# Editing an antibody against an Xcc1710-like protein

Target sequence: MKIDIDYNPKGYNKIQGYSAGKIIIAGRDYTSSLILMRSSLISDWPPERHTDMRSEHFSLFLELKPEVLLIGTGRKLEFLNQEITLPLQRASIGCEVMDTGAACRTYNYLVDEGRDVAAALLMIEPSVI

Starting antibody Fv: VH: EVQLVESGGGLVQPKGSLKLSCAASGFTFSLYAMNWVRQAPGKGLEWVARISYDNGDIVTYYADSVKDRFTISRDDSQSMLYLQMNNLKTEDTAMYYCVRQRFKYWGQGTSVTVSS VL: DIQMTQSPASLSASVGETVTITCRASGNILIYVAWFQQKQGKSPQLLVYNAEYLADGVPSRFSGSGSGTQYSLKINSLQPEDFGSYYCQHQYNDPLTFGGGTKLEIK

Predicted starting complex, target first:
């Protein structure tokens, strides 16, 4: 997988905030889908909507083997085809699908408890005003 | 390093056909949606086509100006993007660019001239 | 289909001036706007994405703004390397249409 990776050598990653179109980590704004782990971050993760997701987008977790993977589907919880996450379940990786806001909050809670958690996050879509 | 290299351009008569190719390297090609963008001489940029996946199935989108004449396709095993252009018109004369999802990475382009 | 109306079509300015290029979308595109610079004979280069975020390596004298249907690219303190063509593009839904472009020339 050849995606840009940011490492956090000073500690573990926490999400400092989120809003429509933005997630703030370590003082930096991220505006595209991303994967977040305790000590690393992959920016510009290719899926932009839940319907873009395929099992290939999650294959890196078969090597990284987090205890839990949180999948944030954007503004609302969206259902994922069971085939997308089945390889992870077979590798004993817990998968939880939720809206991105919930994923951000759950990630912070689990990482603070010392859990080996990863989050794959779509951005919260801006609302029409 | 991400690289996109187009080929297959050339001179073709109206109503003719041409197939463009784009060789991708430096990234996992199958994970990304891909686009073709063109630019007629002295004119602006025109998006032509996009190929992506929707719920695991290939989906394609086209500009109205090329719909039913052009076909975008991909070969993920060879990291190749294609544009089959049929029933060519003089207004299809342009530089054609291969462009990755999010439009950060562009090829150098391949030139197509349709001359009556 | 959403159309992007870009203005002005051409612009003459001196080094050190500030210029603004605008795009109007025919429907709400929810900040999904990119801006590109193209120098003669070269491929376009991404400057701004999601209306206001600079692509890597883009100087801070460039800024993007806007929401809804109105978007702008501002270039503060023009430099000689900034002359060329500029394009907006919406990335909200297909087709991913470009604006007509702005040719920025040295006065």
């Amino acid at each position: 997988m050849k995606i840009d990776i940011d490492y956090n050598p000073k500690g573990y990653n926490k999400i400092q905030g989120y809003s429509a179109g933005k997630i703030i980590i370590a003082g930096r704004d991220y505006t595209s889908s991303l994967i977040l782990m305790r000590s690393s971050l992959i920016s510009d993760w290719p899926p932009e909507r839940h319907t873009d997701m395929r099992s290939e987008h999650f294959s890196l977790f078969l090597e990284l083997k987090p205890e839990v993977l949180l999948i944030g589907t954007g503004r609302k919880l969206e259902f994922l085809n069971q085939e997308i996450t089945l390889p992870l379940q077979r590798a004993s990786i817990g998968c939880e699908v939720m809206d991105t806001g919930a994923a951000c909050r759950t990630y912070n809670y689990l990482v603070d408890e010392g859990r080996d958690v990863a989050a794959a996050l779509l951005m919260i879509e801006p609302s029409v005003i | 390093e991400v690289q996109l290299v187009e080929s297959g351009g050339g001179l073709v008569q109206p109503k003719g056909s041409l197939k463009l190719s784009c060789a991708a390297s430096g990234f996992t090609f199958s994970l990304y949606a891909m686009n073709w963008v063109r630019q007629a001489p002295g004119k602006g940029l025109e998006w032509v086509a996009r190929i992506s996946y929707d719920n695991g199935d290939i989906v394609t989108y086209y500009a109205d100006s090329v719909k039913d004449r052009f076909t975008i396709s991909r070969d993920d095993s060879q990291s190749m993007l294609y544009l089959q252009m049929n029933n060519l018109k003089t207004e299809d004369t342009a530089m054609y660019y291969c462009v990755r999802q999010r439009f950060k990475y562009w090829g150098q382009g391949t030139s197509v001239t349709v001359s009556s | 289909d959403i159309q992007m109306t870009q203005s002005p079509a051409s612009l003459s300015a001196s080094v050190g001036e500030t210029v603004t290029i605008t795009c109007r979308a025919s429907g709400n595109i929810l900040i999904y706007v990119a801006w590109f610079q193209q120098k003669q004979g070269k491929s376009p280069q991404l400057l701004v994405y999601n209306a206001e975020y600079l692509a890597d390596g883009v100087p801070s004298r460039f800024s993007g703004s806007g929401s809804g249907t109105q978007y702008s690219l501002k270039i503060n303190s023009l430099q000689p390397e900034d002359f060329g063509s500029y394009y907006c593009q919406h990335q909200y839904n297909d087709p991913l249409t470009f604006g007509g472009g702005t040719k920025l020339e040295i006065k």

The target is an Xcc1710-like domain-containing protein from unclassified Gammaproteobacteria. The site centres on its D44–E48 loop and the partly helical stretch from T51 to H57, which face the heavy chain. Target D29, T31, P126 and V128 face the light chain.

All structures and binding effects here are computed, not measured, and may be mistaken. Each variant is compared with the parent sequence, the best design up to that point. Residues are numbered sequentially along each chain, not by an antibody scheme.

## The heavy-chain loops

What does heavy R102T do? This CDR-H3 arginine lies against target S32, forms a salt bridge with E48 and hydrogen-bonds to the backbone of D44, W45 and P46.

Prediction: The edit is strongly deleterious, and the variant cannot be placed reliably on the target. Threonine probably lacks the reach and the hydrogen-bond donors to engage this loop.

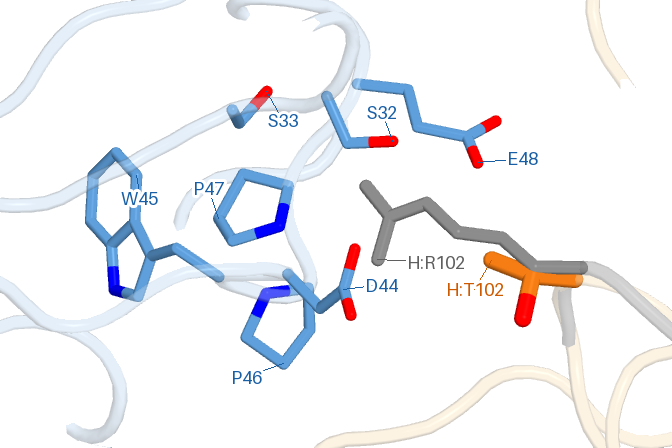
Heavy R102T near target D44–E48, with the variant laid onto the parent's pose, the old side chain gray, the new one orange and target residues blue. In every panel, a dashed line is a polar contact in that particular model; a bond that most other predictions lack is treated as absent in the text.

How does heavy Y32D fare? The CDR-H1 tyrosine rests on target P46.

Prediction: Affinity falls sharply, and the model gives no dependable complex. Aromatic rings stack well on proline, whereas aspartate offers little nonpolar surface and may be repelled by this acidic loop.

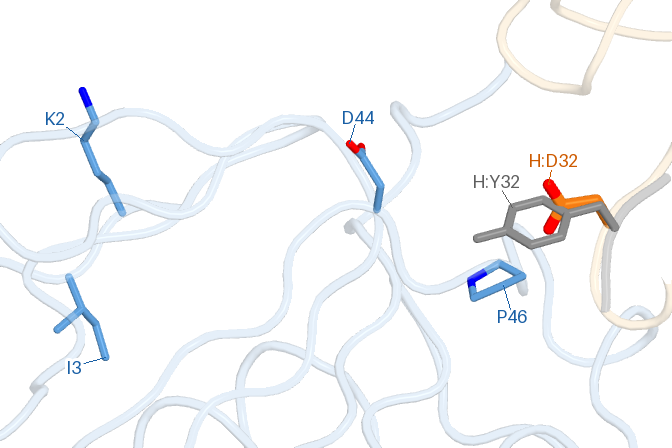
Heavy Y32D with target D44 and P46.

What about heavy D54S in CDR-H2, where the aspartate only grazes target T51?

Prediction: The edit is beneficial and joins the parent sequence. Serine also just brushes T51, while elsewhere light N50 gains a hydrogen bond to target T31. The local contacts do not explain the gain, though shedding a negative charge near an acidic surface may help.

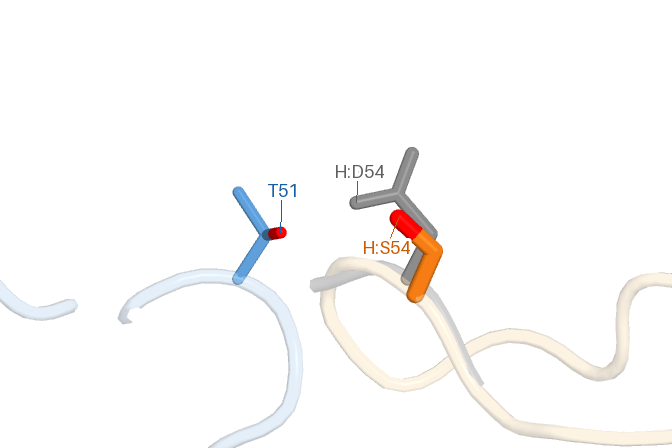
Heavy D54S beside target T51.

What follows from heavy N55G? The asparagine leans on target T51, and their backbones share a hydrogen bond.

Prediction: This variant is expected to be a weaker binder. The backbone bond survives but the packing disappears, suggesting that the side chain contributes too. Glycine may also loosen the loop.

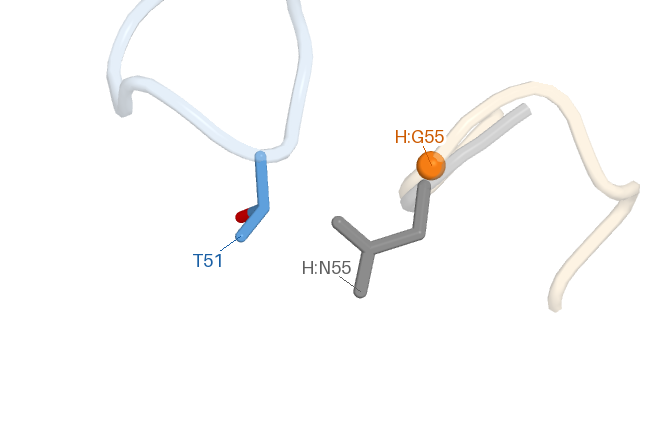
Heavy N55G beside target T51.

## The light-chain loops

What is the effect of light Y53F? This CDR-L2 tyrosine lies across target D29 and T31.

Prediction: Affinity falls. Phenylalanine keeps the T31 contact but loses D29, and light N50 no longer hydrogen-bonds to T31. The hydroxyl probably suits this polar surface better than a bare ring does.

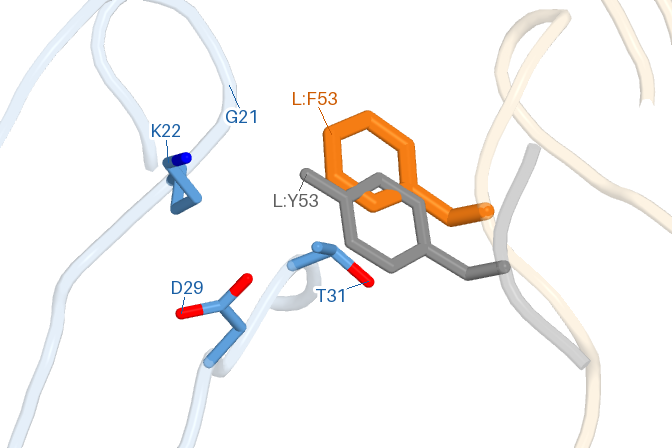
Light Y53F with target K22, D29 and T31.

How does light I31L compare? This CDR-L1 isoleucine is near target P126 but has no consistent contact in the current parent sequence.

Prediction: The edit is very damaging. Leucine makes no lasting contact either, so the contacts leave the loss unexplained. Isoleucine's branching close to the backbone may help shape the loop.

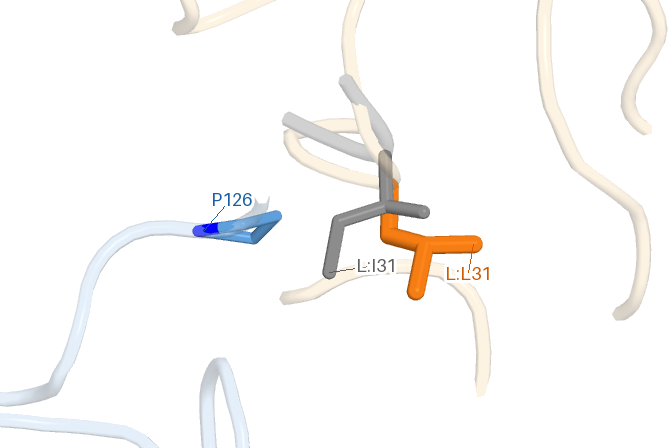
Light I31L near target P126.

What happens with light L30S/Q91S? L30 in CDR-L1 sits against target V128, while Q91 in CDR-L3 has no regular contact with the target.

Prediction: The pair is advantageous, and both edits are carried forward. S30 only skims target P126 and V128, and S91 makes no sustained contact. Smaller side chains might let the loops settle better, but the contacts show no clear cause, and neither edit can be credited alone.

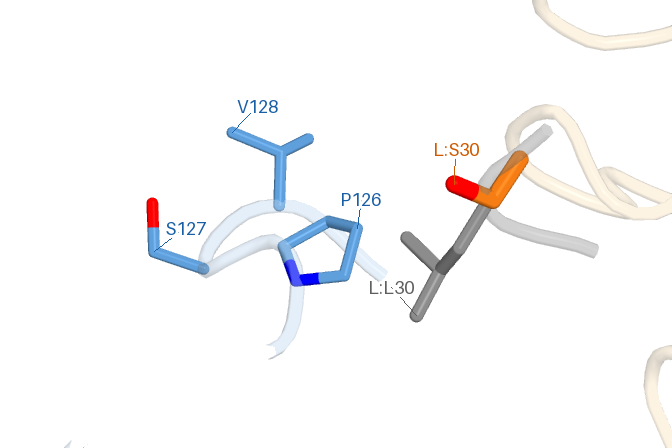
Light L30S with target P126, S127 and V128.

What does light D56M change? The CDR-L2 aspartate makes glancing contact with target R28.

Prediction: The result is a loss, so D56 stays. Methionine finds no steady partner, and a weak attraction between the aspartate and R28 may have been given up.

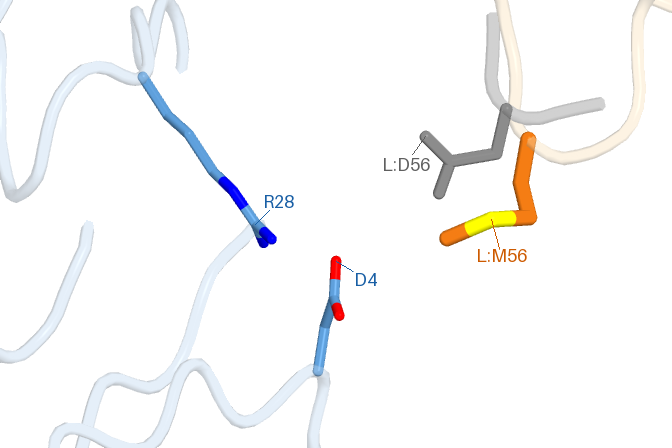
Light D56M with target D4 and R28.

## Around the D44–E48 loop

How does heavy R102N/light N50H fare? In this parent sequence, heavy R102 bonds to the backbone of target D44 and W45, lies against D44 and E48, and pairs with the charge of E48. Light N50 hydrogen-bonds to target T31.

Prediction: The combination is deleterious. H50 keeps a bond to T31 and adds packing there, but N102 has no persistent target contact. Losing arginine's network is the likelier cause, although the edits are not separated.

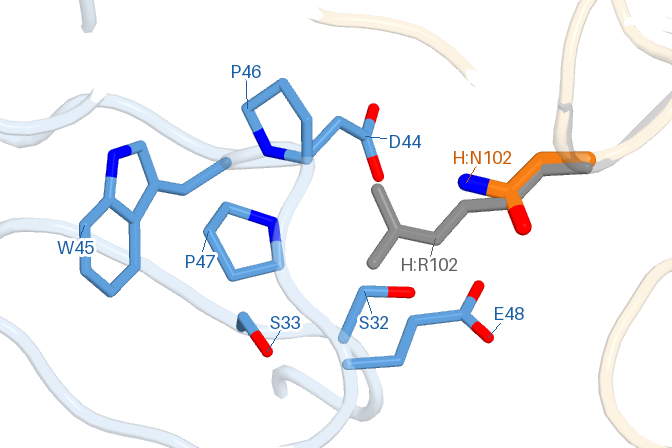
Heavy R102N with target S32 and D44–E48.

What comes of heavy Y32T/N55M? Y32 covers target P46, and N55 meets target T51 through packing and a backbone hydrogen bond.

Prediction: A far weaker binder is expected, with no trustworthy binding position. Threonine cannot supply a ring for P46, and methionine may disturb the loop at T51. Either or both could be responsible.

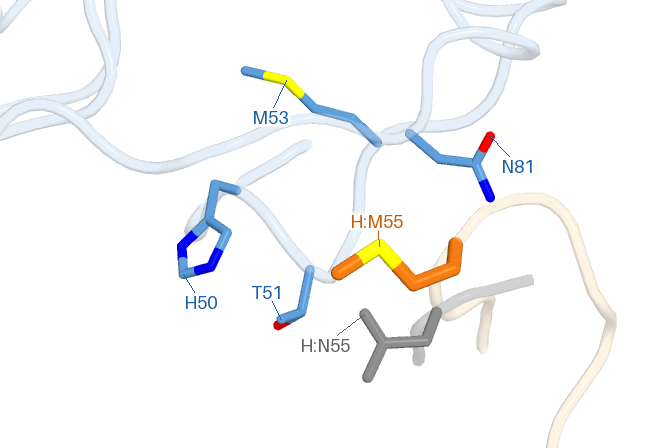
Heavy N55M with target H50, T51 and M53.

What is the result of heavy R102K? The arginine engages the backbone of target D44 and W45 and the side chain of E48.

Prediction: The loss is large. Lysine forms a salt bridge with D44, hydrogen-bonds to S32 and touches E48, but the backbone bonds and the E48 salt bridge are gone. Positive charge alone seems insufficient: arginine's flat guanidinium group can donate hydrogen bonds to several partners in an arrangement that lysine does not reproduce.

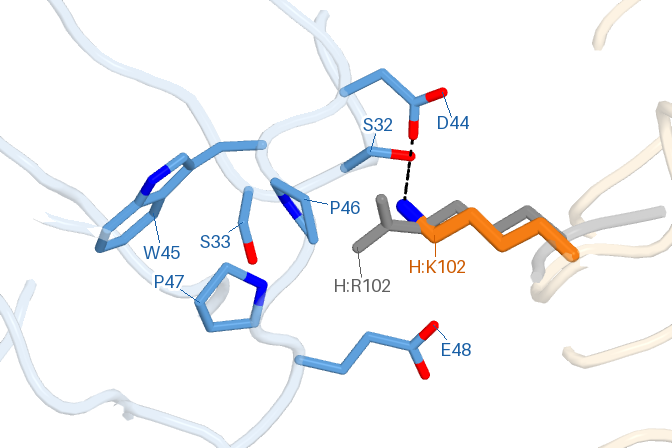
Heavy R102K with target S32 and D44–E48.

How does heavy Y32M/light D56Y perform? Heavy Y32 contacts target P46, and light D56 lightly touches target R28.

Prediction: Affinity drops steeply. M32 still reaches P46, while Y56 has no stable contact. Light Y49 gains packing and a hydrogen bond at target T31, and light Y53 meets K22. However, heavy R102 loses its backbone bond and packing at D44, and light N50 loses its bond to T31. The interface appears to shift unfavorably, though neither edit can be singled out.

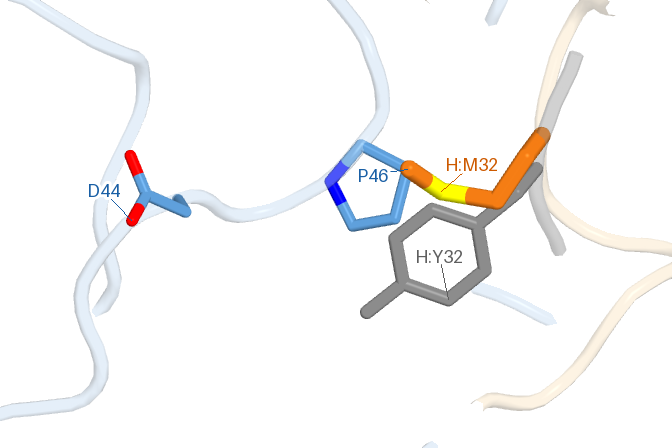
Heavy Y32M with target D44 and P46.

What does heavy Q101V do? This CDR-H3 glutamine hydrogen-bonds to target E48 and to the backbone of P46.

Prediction: The edit is highly deleterious and leaves the binding mode uncertain. Valine's side chain cannot form hydrogen bonds, so it probably leaves these polar groups unsatisfied.

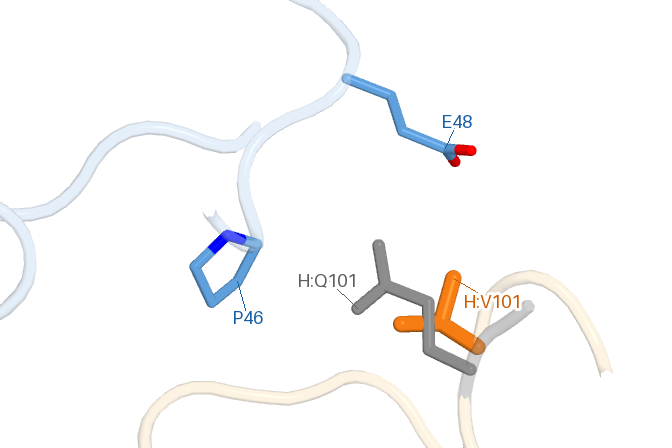
Heavy Q101V with target P46 and E48.

## Along the E48–H57 stretch

What about heavy Y53K, where the CDR-H2 tyrosine rests against target R54?

Prediction: The edit is severely damaging. Lysine still lies along R54 but brings like charges together, and heavy L31 loses its backbone hydrogen bond to target H57. Repulsion probably replaces a favorable contact between ring and arginine.

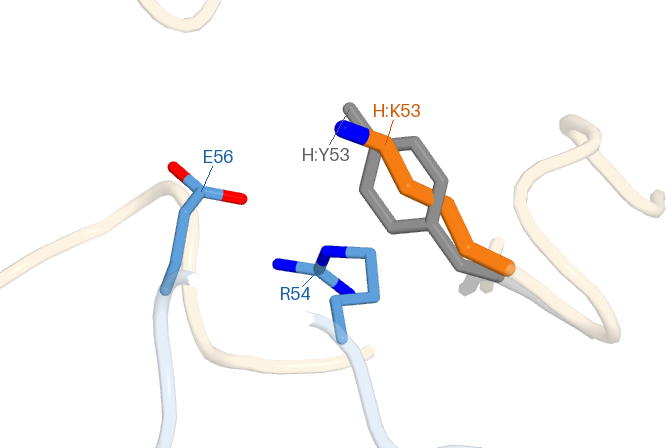
Heavy Y53K with target R54 and E56.

What is the effect of heavy A33K? This CDR-H1 alanine has no consistent contact with the target.

Prediction: Affinity rises, and the edit is kept. Lysine reaches target E48 and D52 and forms salt bridges with them. These apparently outweigh the nearby positive charge of target R49 and the loss of the bond between light N50 and target T31.

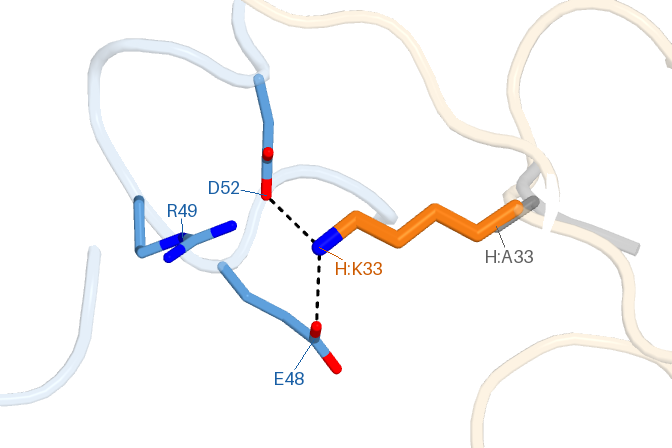
Heavy A33K with target E48, R49 and D52.

## The complete interface

The best design combines heavy A33K/D54S with light L30S/Q91S. It is predicted to bind far more strongly than the starting antibody, and its interface is modelled with confidence.

Final sequence: VH: EVQLVESGGGLVQPKGSLKLSCAASGFTFSLYKMNWVRQAPGKGLEWVARISYSNGDIVTYYADSVKDRFTISRDDSQSMLYLQMNNLKTEDTAMYYCVRQRFKYWGQGTSVTVSS VL: DIQMTQSPASLSASVGETVTITCRASGNISIYVAWFQQKQGKSPQLLVYNAEYLADGVPSRFSGSGSGTQYSLKINSLQPEDFGSYYCQHSYNDPLTFGGGTKLEIK

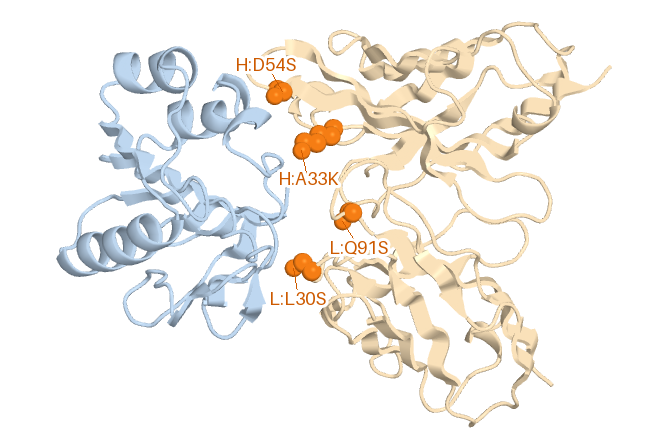
The whole final complex, with the target pale blue, the binder pale orange and side chains that differ from the start shown as orange spheres.

## What does this target want from a binder?

The predictions favor precise hydrogen bonding to the target's D44–E48 loop. Arginine at heavy 102 and glutamine at heavy 101 each engage both its backbone and E48. Tyrosine at heavy 32 covers P46, and every variant replacing it does much worse, though only Y32D is tested alone.

Positive charge is favored where it meets the right partners. Lysine at heavy 33 pairs with target E48 and D52, but lysine should be avoided at heavy 53, where tyrosine suits target R54, and it is no substitute for heavy R102. Serine is preferred to aspartate at heavy 54, and asparagine to glycine at heavy 55. Heavy S30 and L31, left unedited, add contacts along target R54–H57.

On the light chain, the predictions favor tyrosine at 53 against target D29 and T31, isoleucine at 31 near P126, aspartate at 56, and serines at 30 and 91 as a pair. Light Y32 and Y92 complete the final interface at target P126 and V128. Even conservative swaps call for caution, since light Y53F, light I31L and heavy R102K are all predicted to weaken binding.